The target is a Peptidase C39 domain-containing protein from unclassified Queuovirinae.

Target sequence: MTIKLQHQPDQITCVSACAAMLMDRPVEAVVDEFHDDFYNYFIELDSYLAKHGVKLERTLNRQFLEHGAVYVLLVPSLNSHAHFHQVLADTRGAEVKIYDPARKGTQRYVGPCQAVEPGETEIISWVIDYKVVKAPAIGVE

Starting minibinder sequence: NAHVEATIAEAKSIIAMPPGSRRESYALLLIYVLVDTTKDPAEKQRAKEVLAELEAIVEEDMQ

Folding the sequences together gives this model.
């Protein structure tokens, strides 16, 4: 069950785009429901997703991507100076696959072992925000 | 060097805020990047020591 890549509609909605990918819902709908509450610290990502049948877990393992899971990662932003960026890492396949919701036409992260093309940067530094425990739309049970 | 110390100071300022998942991830990321990108062995070791301090704080807050 593969993740369908979606792109944040503006500079500050990467977390909404990651949520949209985990739910397989249109990113525009997720932005409308979630972004303002998240941005103003009224709700966290895991609390929002729990309402939609997606379960995230905070873990003490902040760095090592184990095979067979999907992770929500915090990374340095490639497209904005003083800000952090969120991507998904899928380790269920033969290689780690990065789903970076960066706006089309901007810089994005790719996984290790991939050939790096223009506009791409190999992911090197991250913090695991969450492990995905349940996400039916992407086949995590 | 000044960049290493400024980054450490910023991470410590962030972790001093009230506990919450975003402050923890932000502070940890700054130091992970510092460890990954610092080449001088003494400065890299200092960044690793700060990382261990932050990880202990995060672990206590989660438990």
């Amino acid at each position: 069950m593969t993740i369908k890549l979606q792109h944040q509609p503006d500079q500050i909605t990467c977390v909404s785009a990651c949520a949209a990918m985990l739910m397989d819902r249109p990113v525009e709908a997720v932005v409308d429901e979630f972004h303002d509450d998240f941005y103003n610290y009224f709700i966290e990502l895991d609390s929002y997703l729990a309402k939609h049948g997606v379960k995230l877990e905070r873990t003490l393992n902040r760095q090592f991507l184990e095979h067979g899971a999907v992770y929500v990662l915090l990374v340095p932003s490639l497209n904005s100076h003083a800000h952090f960026h969120q991507v998904l890492a899928d380790t269920r396949g033969a290689e780690v696959k990065i789903y970076d919701p960066a706006r089309k036409g901007t810089q994005r992260y790719v996984g290790p072992c991939q050939a790096v093309e223009p506009g791409e940067t190999e992911i090197i530094s991250w913090v695991i925000d969450y492990k995905v425990v349940k996400a039916p739309a992407i086949g995590v049970e | 060097n000044a960049h290493v110390e400024a980054t450490i100071a910023e991470a410590k300022s962030i972790i001093a805020m009230p506990p919450g998942s975003r402050r923890e991830s932000y502070a940890l990321l700054l130091i992970y990047v510092l460890v990954d990108t610092t080449k001088d062995p003494a400065e890299k070791q200092r960044a690793k020591e700060v990382l261990a301090e932050l990880e202990a704080i995060v672990e206590e807050d989660m438990q």

Every structure and every verdict on binding here comes from a computed prediction, and none has been measured.

## Candidate 1: position 32

Mutating Y to Q at position 32, in the binder's second helix, greatly improves the modelled interface. The tyrosine rests against target R62, Q63 and V127, whereas the glutamine only grazes target Q63 and the stretch from S125 to V127. Further away, binder S21 gains a hydrogen bond to target Y130, and binder R22 gains one to the backbone of target I43. Removing the bulky ring may let the whole helix settle better. This candidate becomes the parent sequence.

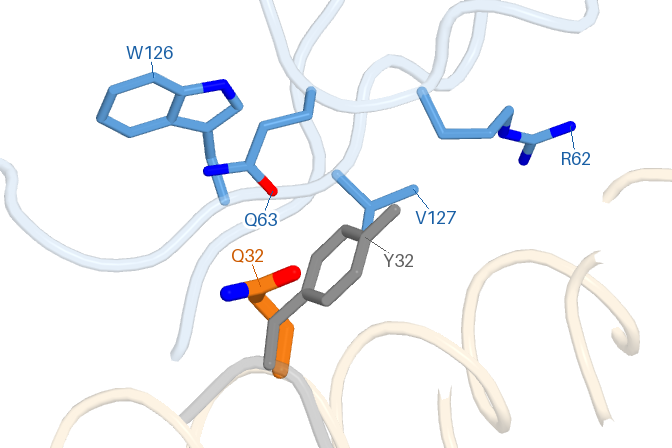
Y to Q at position 32, with the old side chain in gray, the new one in orange, and target R62, Q63, W126 and V127 in blue. Throughout, dashed lines are the polar contacts of just the one model drawn; some don't hold up in repeat predictions, and the text doesn't count them.

## Candidate 2: position 22

With R to Q at position 22, predicted binding is reduced. The arginine, early in the second helix, forms a salt bridge with target E44, hydrogen bonds to the backbone of F38 and I43, and lies against F38 and Y41. Glutamine keeps contact with target F38 and finds a hydrogen bond to D129, but being shorter and neutral, it apparently cannot make up for the rest.

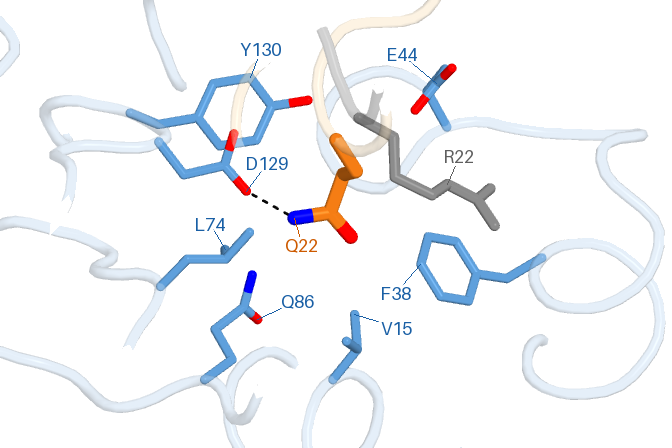
R to Q at position 22, with target residues including F38, E44 and D129.

## Candidate 3: positions 29, 32 and 59

This candidate combines L to P at position 29, Q to H at position 32 and E to Q at position 59, and predicted affinity decreases sharply. No reliable bound arrangement emerges. In the parent sequence, L29 sits in a hydrophobic patch formed by target L74, V75, P76, F84, W126 and V127, while E59 in the third helix touches target L60. A proline that strains the helix and underfills the patch is a likely cause, though the mutations are not separated.

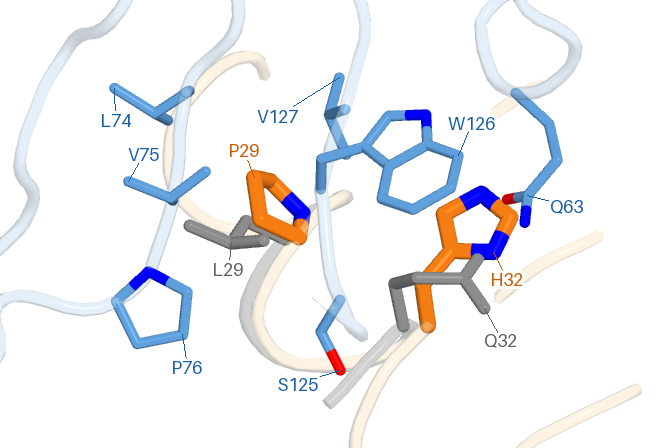
L to P at position 29 and Q to H at position 32, overlaid on the parent's pose near target Q63, L74, P76 and W126.

## Candidate 4: position 32

Changing Q to F at position 32 makes the modelled interface deteriorate badly. The glutamine's light touches give way to a ring pressed against target Q63. Both phenylalanine and tyrosine fare much worse than glutamine here, which suggests that this spot suits a flexible polar side chain better than an aromatic one.

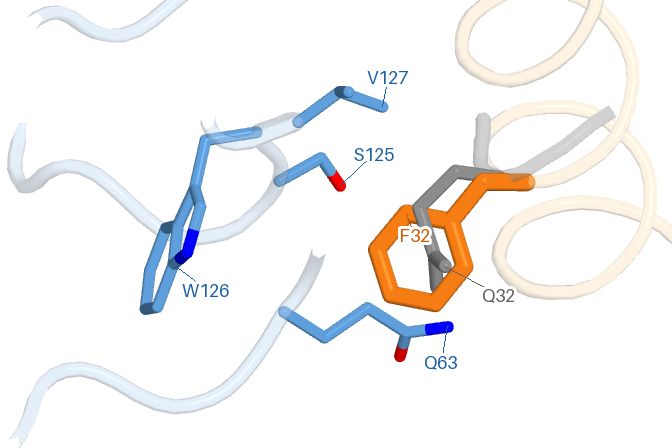
Q to F at position 32, beside target Q63, S125, W126 and V127.

## Candidate 5: positions 22, 29 and 33

Carrying R to L at position 22, L to S at position 29 and V to F at position 33, this candidate is predicted to bind far worse. Its placement on the target is uncertain. Leucine cannot replace the salt bridge to target E44, serine offers little to the hydrophobic patch, and phenylalanine adds bulk where valine just brushes target P76 and S125. Any of these could contribute.

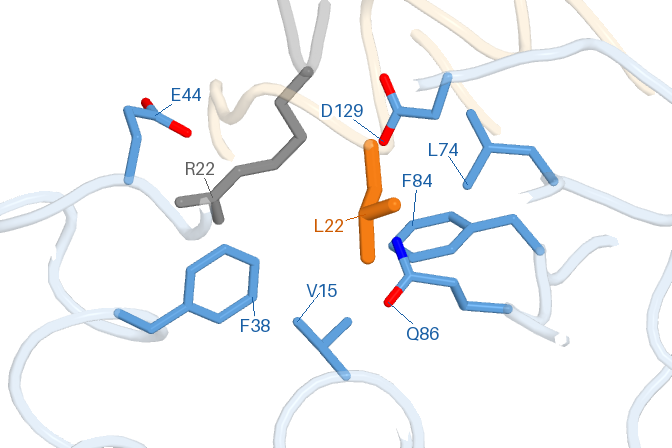
R to L at position 22, with target residues including F38, E44, L74 and F84.

## Candidate 6: positions 22, 24 and 36

The mutations are R to Y at position 22, E to R at position 24 and D to E at position 36, and predicted binding is greatly reduced. The complex is too uncertain to read new contacts from. In the parent sequence, R22 pairs with target E44, E24 pairs with target R58, and D36 hydrogen bonds to target S125. Reversing the charge beside target R58 plausibly causes repulsion, but its share of the loss is unknown.

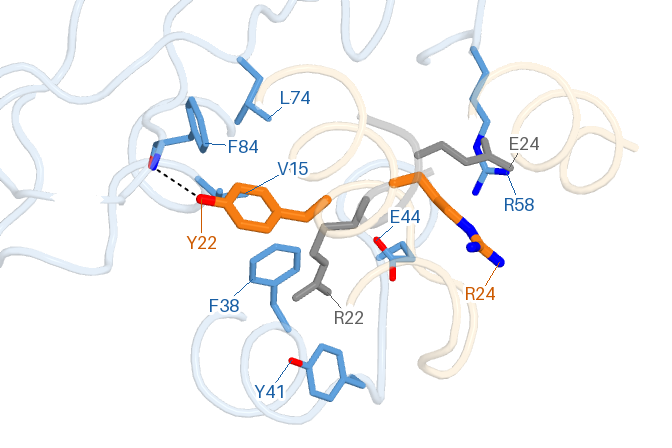
R to Y at position 22 and E to R at position 24, near target F38, Y41, E44 and R58.

## Candidate 7: position 29

After L to K at position 29, predicted affinity decreases steeply, and the binder has no dependable docking position. The leucine is nestled among target L74, P76, F84, W126 and their nonpolar neighbours, where a lysine would have to shed water with no opposite charge to compensate. This single mutation points to binder L29 as a hydrophobic anchor, consistent with the candidates that put proline or serine there.

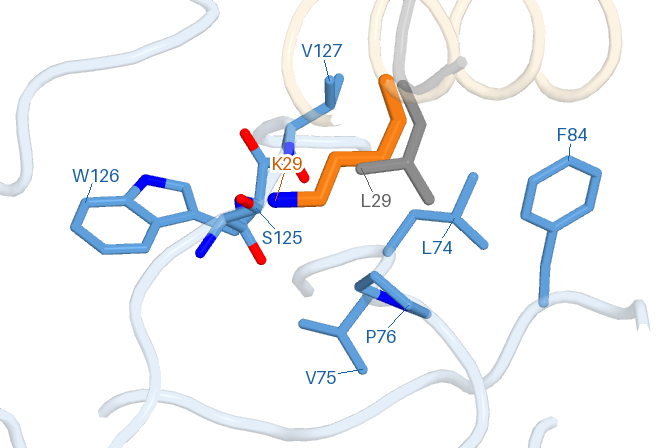
L to K at position 29, overlaid on the parent's pose among target L74, V75, P76, F84, W126 and V127.

## Candidate 8: position 22

Swapping R to H at position 22 gives a candidate predicted to bind worse. Histidine contacts target F38, L74 and F84 and hydrogen bonds to D129, but lacks the arginine's salt bridge and backbone bonds. Binder Y26 also loses target L74, and binder L29 and L30 lose target F84, so the ring may be competing for surface its neighbours already use.

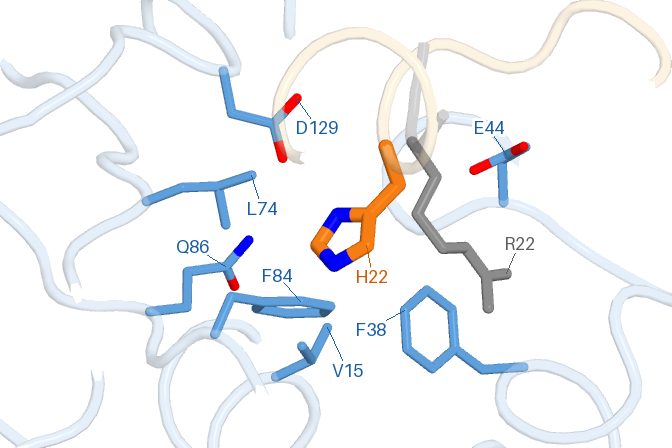
R to H at position 22, shown with target F38, E44, L74, F84 and D129.

## Candidate 9: position 22

When R to Y at position 22 is made alone, the modelled interface deteriorates severely. Tyrosine trades the arginine's polar bonds for nonpolar contact with target V15, F38, L74 and F84, and binder L29 and L30 again lose target F84. This mutation could be enough to account for candidate 6. Glutamine, histidine and tyrosine all fall short here, suggesting a preference for a long, positively charged side chain.

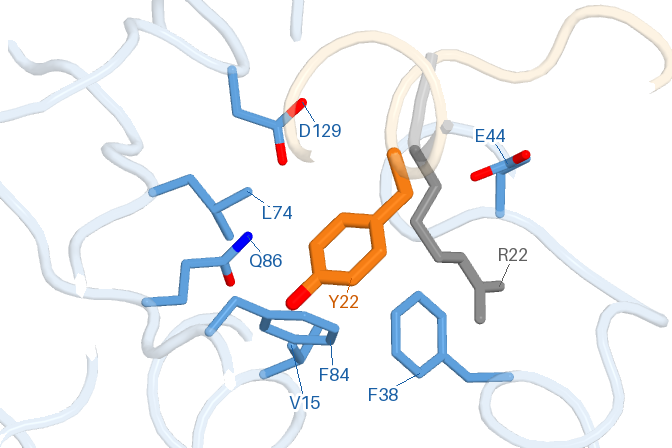
R to Y at position 22, among target V15, F38, E44, L74 and F84.

## Candidate 10: positions 21, 22 and 24

This candidate combines S to N at position 21, R to K at position 22 and E to D at position 24, and predicted affinity increases. Where serine hydrogen bonds only to target Y130, the asparagine, whose amide both donates and accepts, bonds to target R58, R62, D129 and Y130. Binder K22 gives up the salt bridge but bonds to the backbone of target F38 and Y39, and the binder backbone at positions 21 and 22 now engages target E44. Binder D24 preserves the salt bridge with target R58.

Elsewhere, binder M17 meets target Y41, and binder Q32 gains a hydrogen bond to target Q63. The richer polar network probably explains the gain, though no single mutation can be credited. All three pass into the new parent sequence.

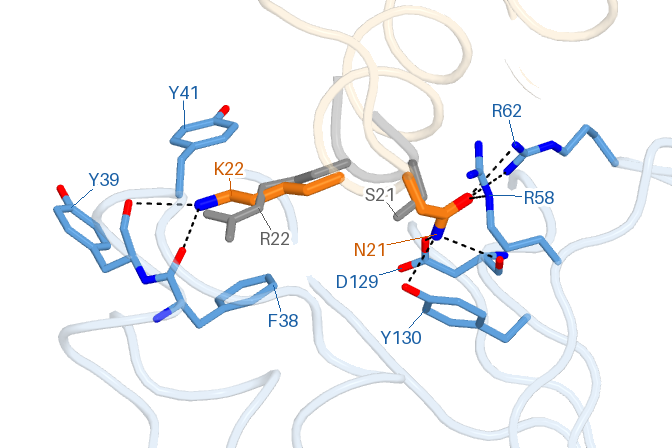
S to N at position 21 and R to K at position 22, with target F38, Y39, R58, R62, D129 and Y130.

## Candidate 11: position 23

With R to L at position 23, predicted binding is strongly reduced. The arginine only skims target Y41 and the leucine makes no consistent contact, so direct contacts do not explain a loss this large. Binder N21 does lose its bonds to target E44, R62 and the backbone of D129, hinting that binder R23 helps position this end of the helix.

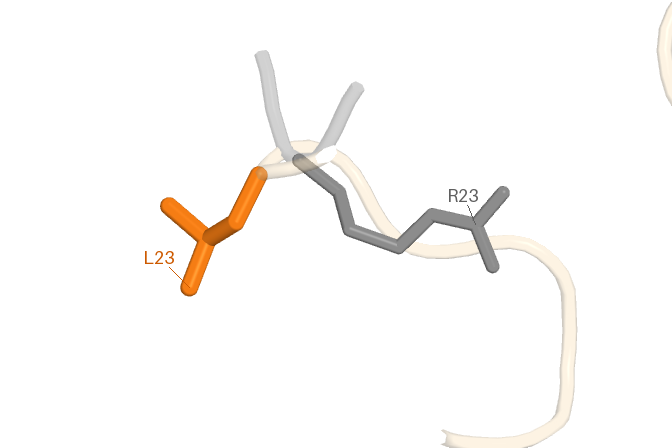
R to L at position 23, with no target residue close enough to draw.

## Candidate 12: position 26

Mutating Y to D at position 26 decreases predicted affinity. Tyrosine covers target L74 and F84, while the short aspartate reaches only F84 and brings a negative charge to a nonpolar surface. The disturbance seems to spread, as binder N21 loses a hydrogen bond to target D129 and binder K22 lets go of the backbone of target F38 and Y39.

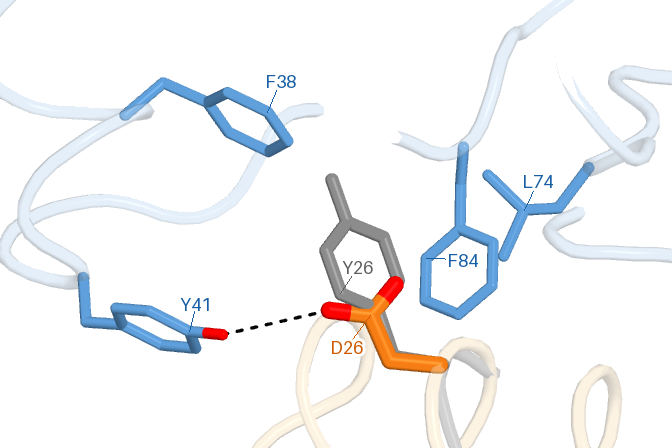
Y to D at position 26, near target F38, Y41, L74 and F84.

## Candidate 13: position 21

On changing N to M at position 21, the modelled interface deteriorates. Methionine lies against target R58, D129 and Y130 but makes none of the asparagine's hydrogen bonds. Binder K22 also loses its bonds to target Y39 and E44, and binder M17 leaves target Y41. Filling this polar site appears to be less useful than satisfying its donors and acceptors.

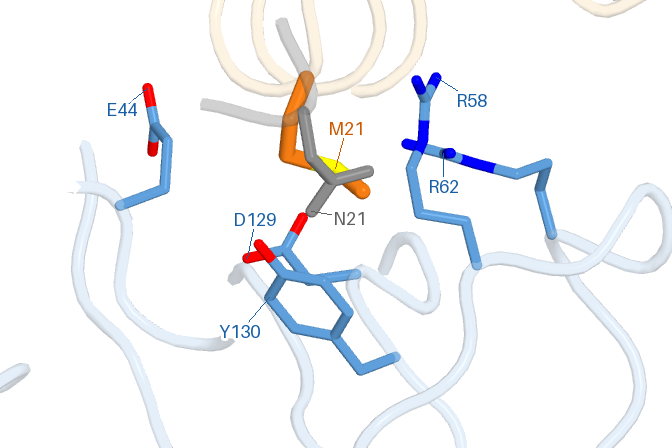
N to M at position 21, with target E44, R58, R62, D129 and Y130.

## Candidate 14: positions 21, 23 and 36

Together, N to K at position 21, R to L at position 23 and D to R at position 36 yield a candidate predicted to bind much worse, with no trustworthy bound structure. The mutation at position 23 is already very costly alone. In addition, the lysine would bring positive charge near target R58 and R62, and the arginine replaces an aspartate bonded to target S125, but neither effect is isolated.

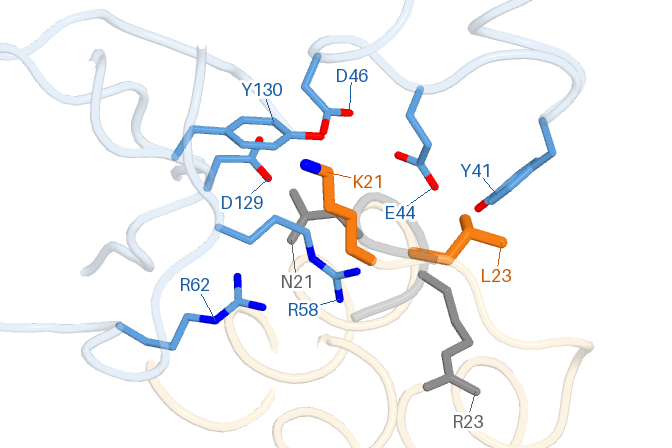
N to K at position 21 and R to L at position 23, overlaid on the parent's pose near target Y41, E44, R58, R62 and D129.

## Candidate 15: position 28

With L to A at position 28, predicted binding is reduced. Leucine leans on target R62, whereas alanine only grazes target V127. Binder N21 also loses its hydrogen bond to target R62, so the leucine may help hold that flexible arginine in place.

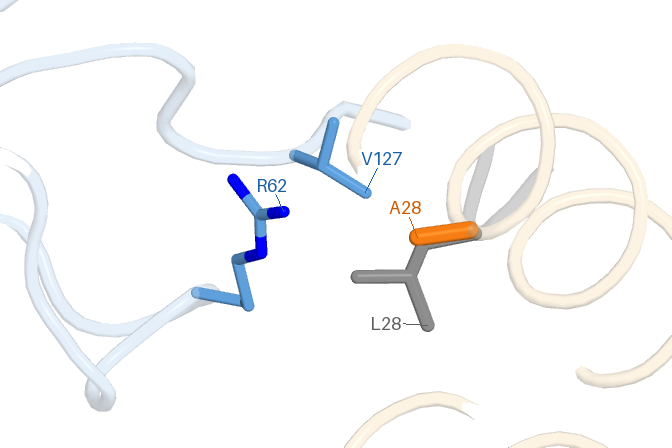
L to A at position 28, beside target R62 and V127.

## Candidate 16: position 26

After Y to R at position 26, predicted binding is improved. Arginine keeps the tyrosine's contacts with target L74 and F84, presumably through a long hydrocarbon stem that aspartate lacks. The new contacts arise at target H83, which gains a hydrogen bond with E10 in the binder's first helix and contact with binder L30. The benefit may therefore come from a small shift in how the binder sits. This candidate becomes the parent sequence.

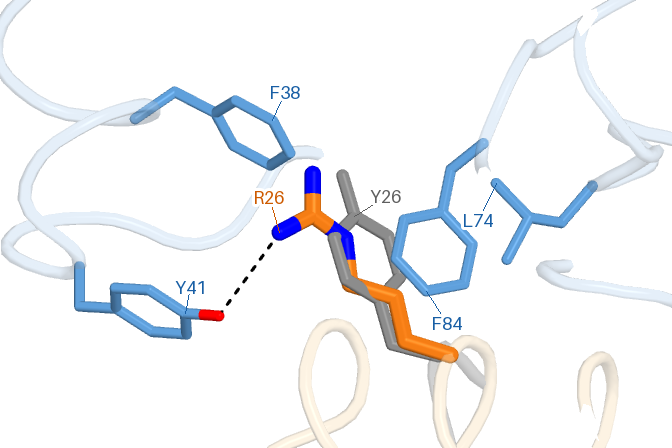
Y to R at position 26, near target F38, Y41, L74 and F84.

## Candidate 17: positions 25, 28 and 32

The mutations are S to G at position 25, L to F at position 28 and Q to D at position 32, and the modelled interface deteriorates. Glycine drops the serine's hydrogen bonds to target R62 and D129, and binder N21 loses bonds to the same residues. Binder F28 contacts target R62 and V127, while binder D32 trades the bond to target Q63 for a salt bridge with target R62, which binder E55 also joins. The lost hydrogen bonds and glycine's tendency to loosen helices may outweigh these additions, though the causes cannot be separated.

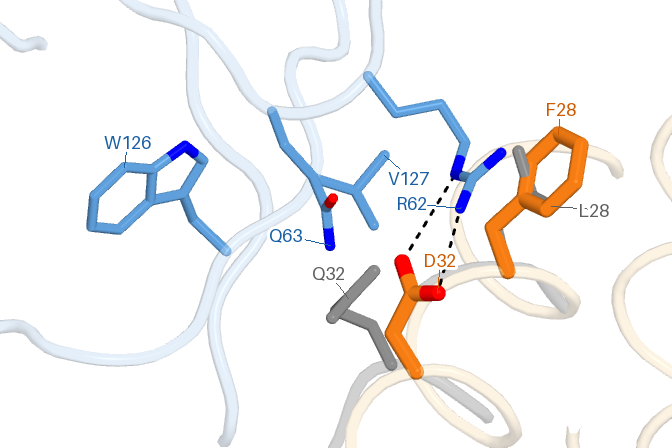
L to F at position 28 and Q to D at position 32, with target R62, Q63, W126 and V127.

## The resulting design

Candidate 16 is the best overall and is predicted to bind far better than the starting sequence. It carries S to N at position 21, R to K at position 22, E to D at position 24, Y to R at position 26 and Y to Q at position 32.

Final sequence: NAHVEATIAEAKSIIAMPPGNKRDSRALLLIQVLVDTTKDPAEKQRAKEVLAELEAIVEEDMQ

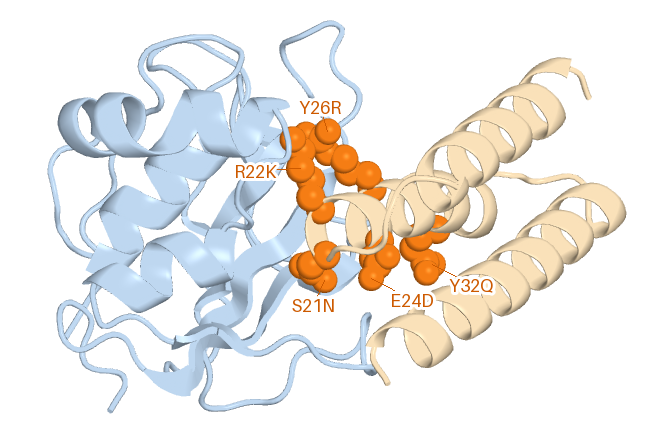
The whole final complex, with the target in pale blue, the binder in pale orange and side chains that differ from the start as orange spheres.

The predictions favor a binder whose second helix carries the interface, with leucine at position 29 in the hydrophobic patch around target L74, P76, F84 and W126. Beside it, position 26 does best with a side chain long enough to span target L74 and F84, with arginine ahead of tyrosine, and position 28 with enough bulk to support target R62.

Around that anchor they favor polar partners: asparagine at 21 and serine at 25 for target R62 and D129, lysine or arginine at 22 for the backbone near target F38, an acid at 24 for target R58, and glutamine at 32 for target Q63. The evidence at positions 24 and 25 is weaker because they change only in combination. Binder R23 is worth keeping despite its slight contact.

The predictions disfavor lysine at 29, aromatic rings at 22 or 32, aspartate at 26, alanine at 28, and nonpolar replacements at 21 or 23.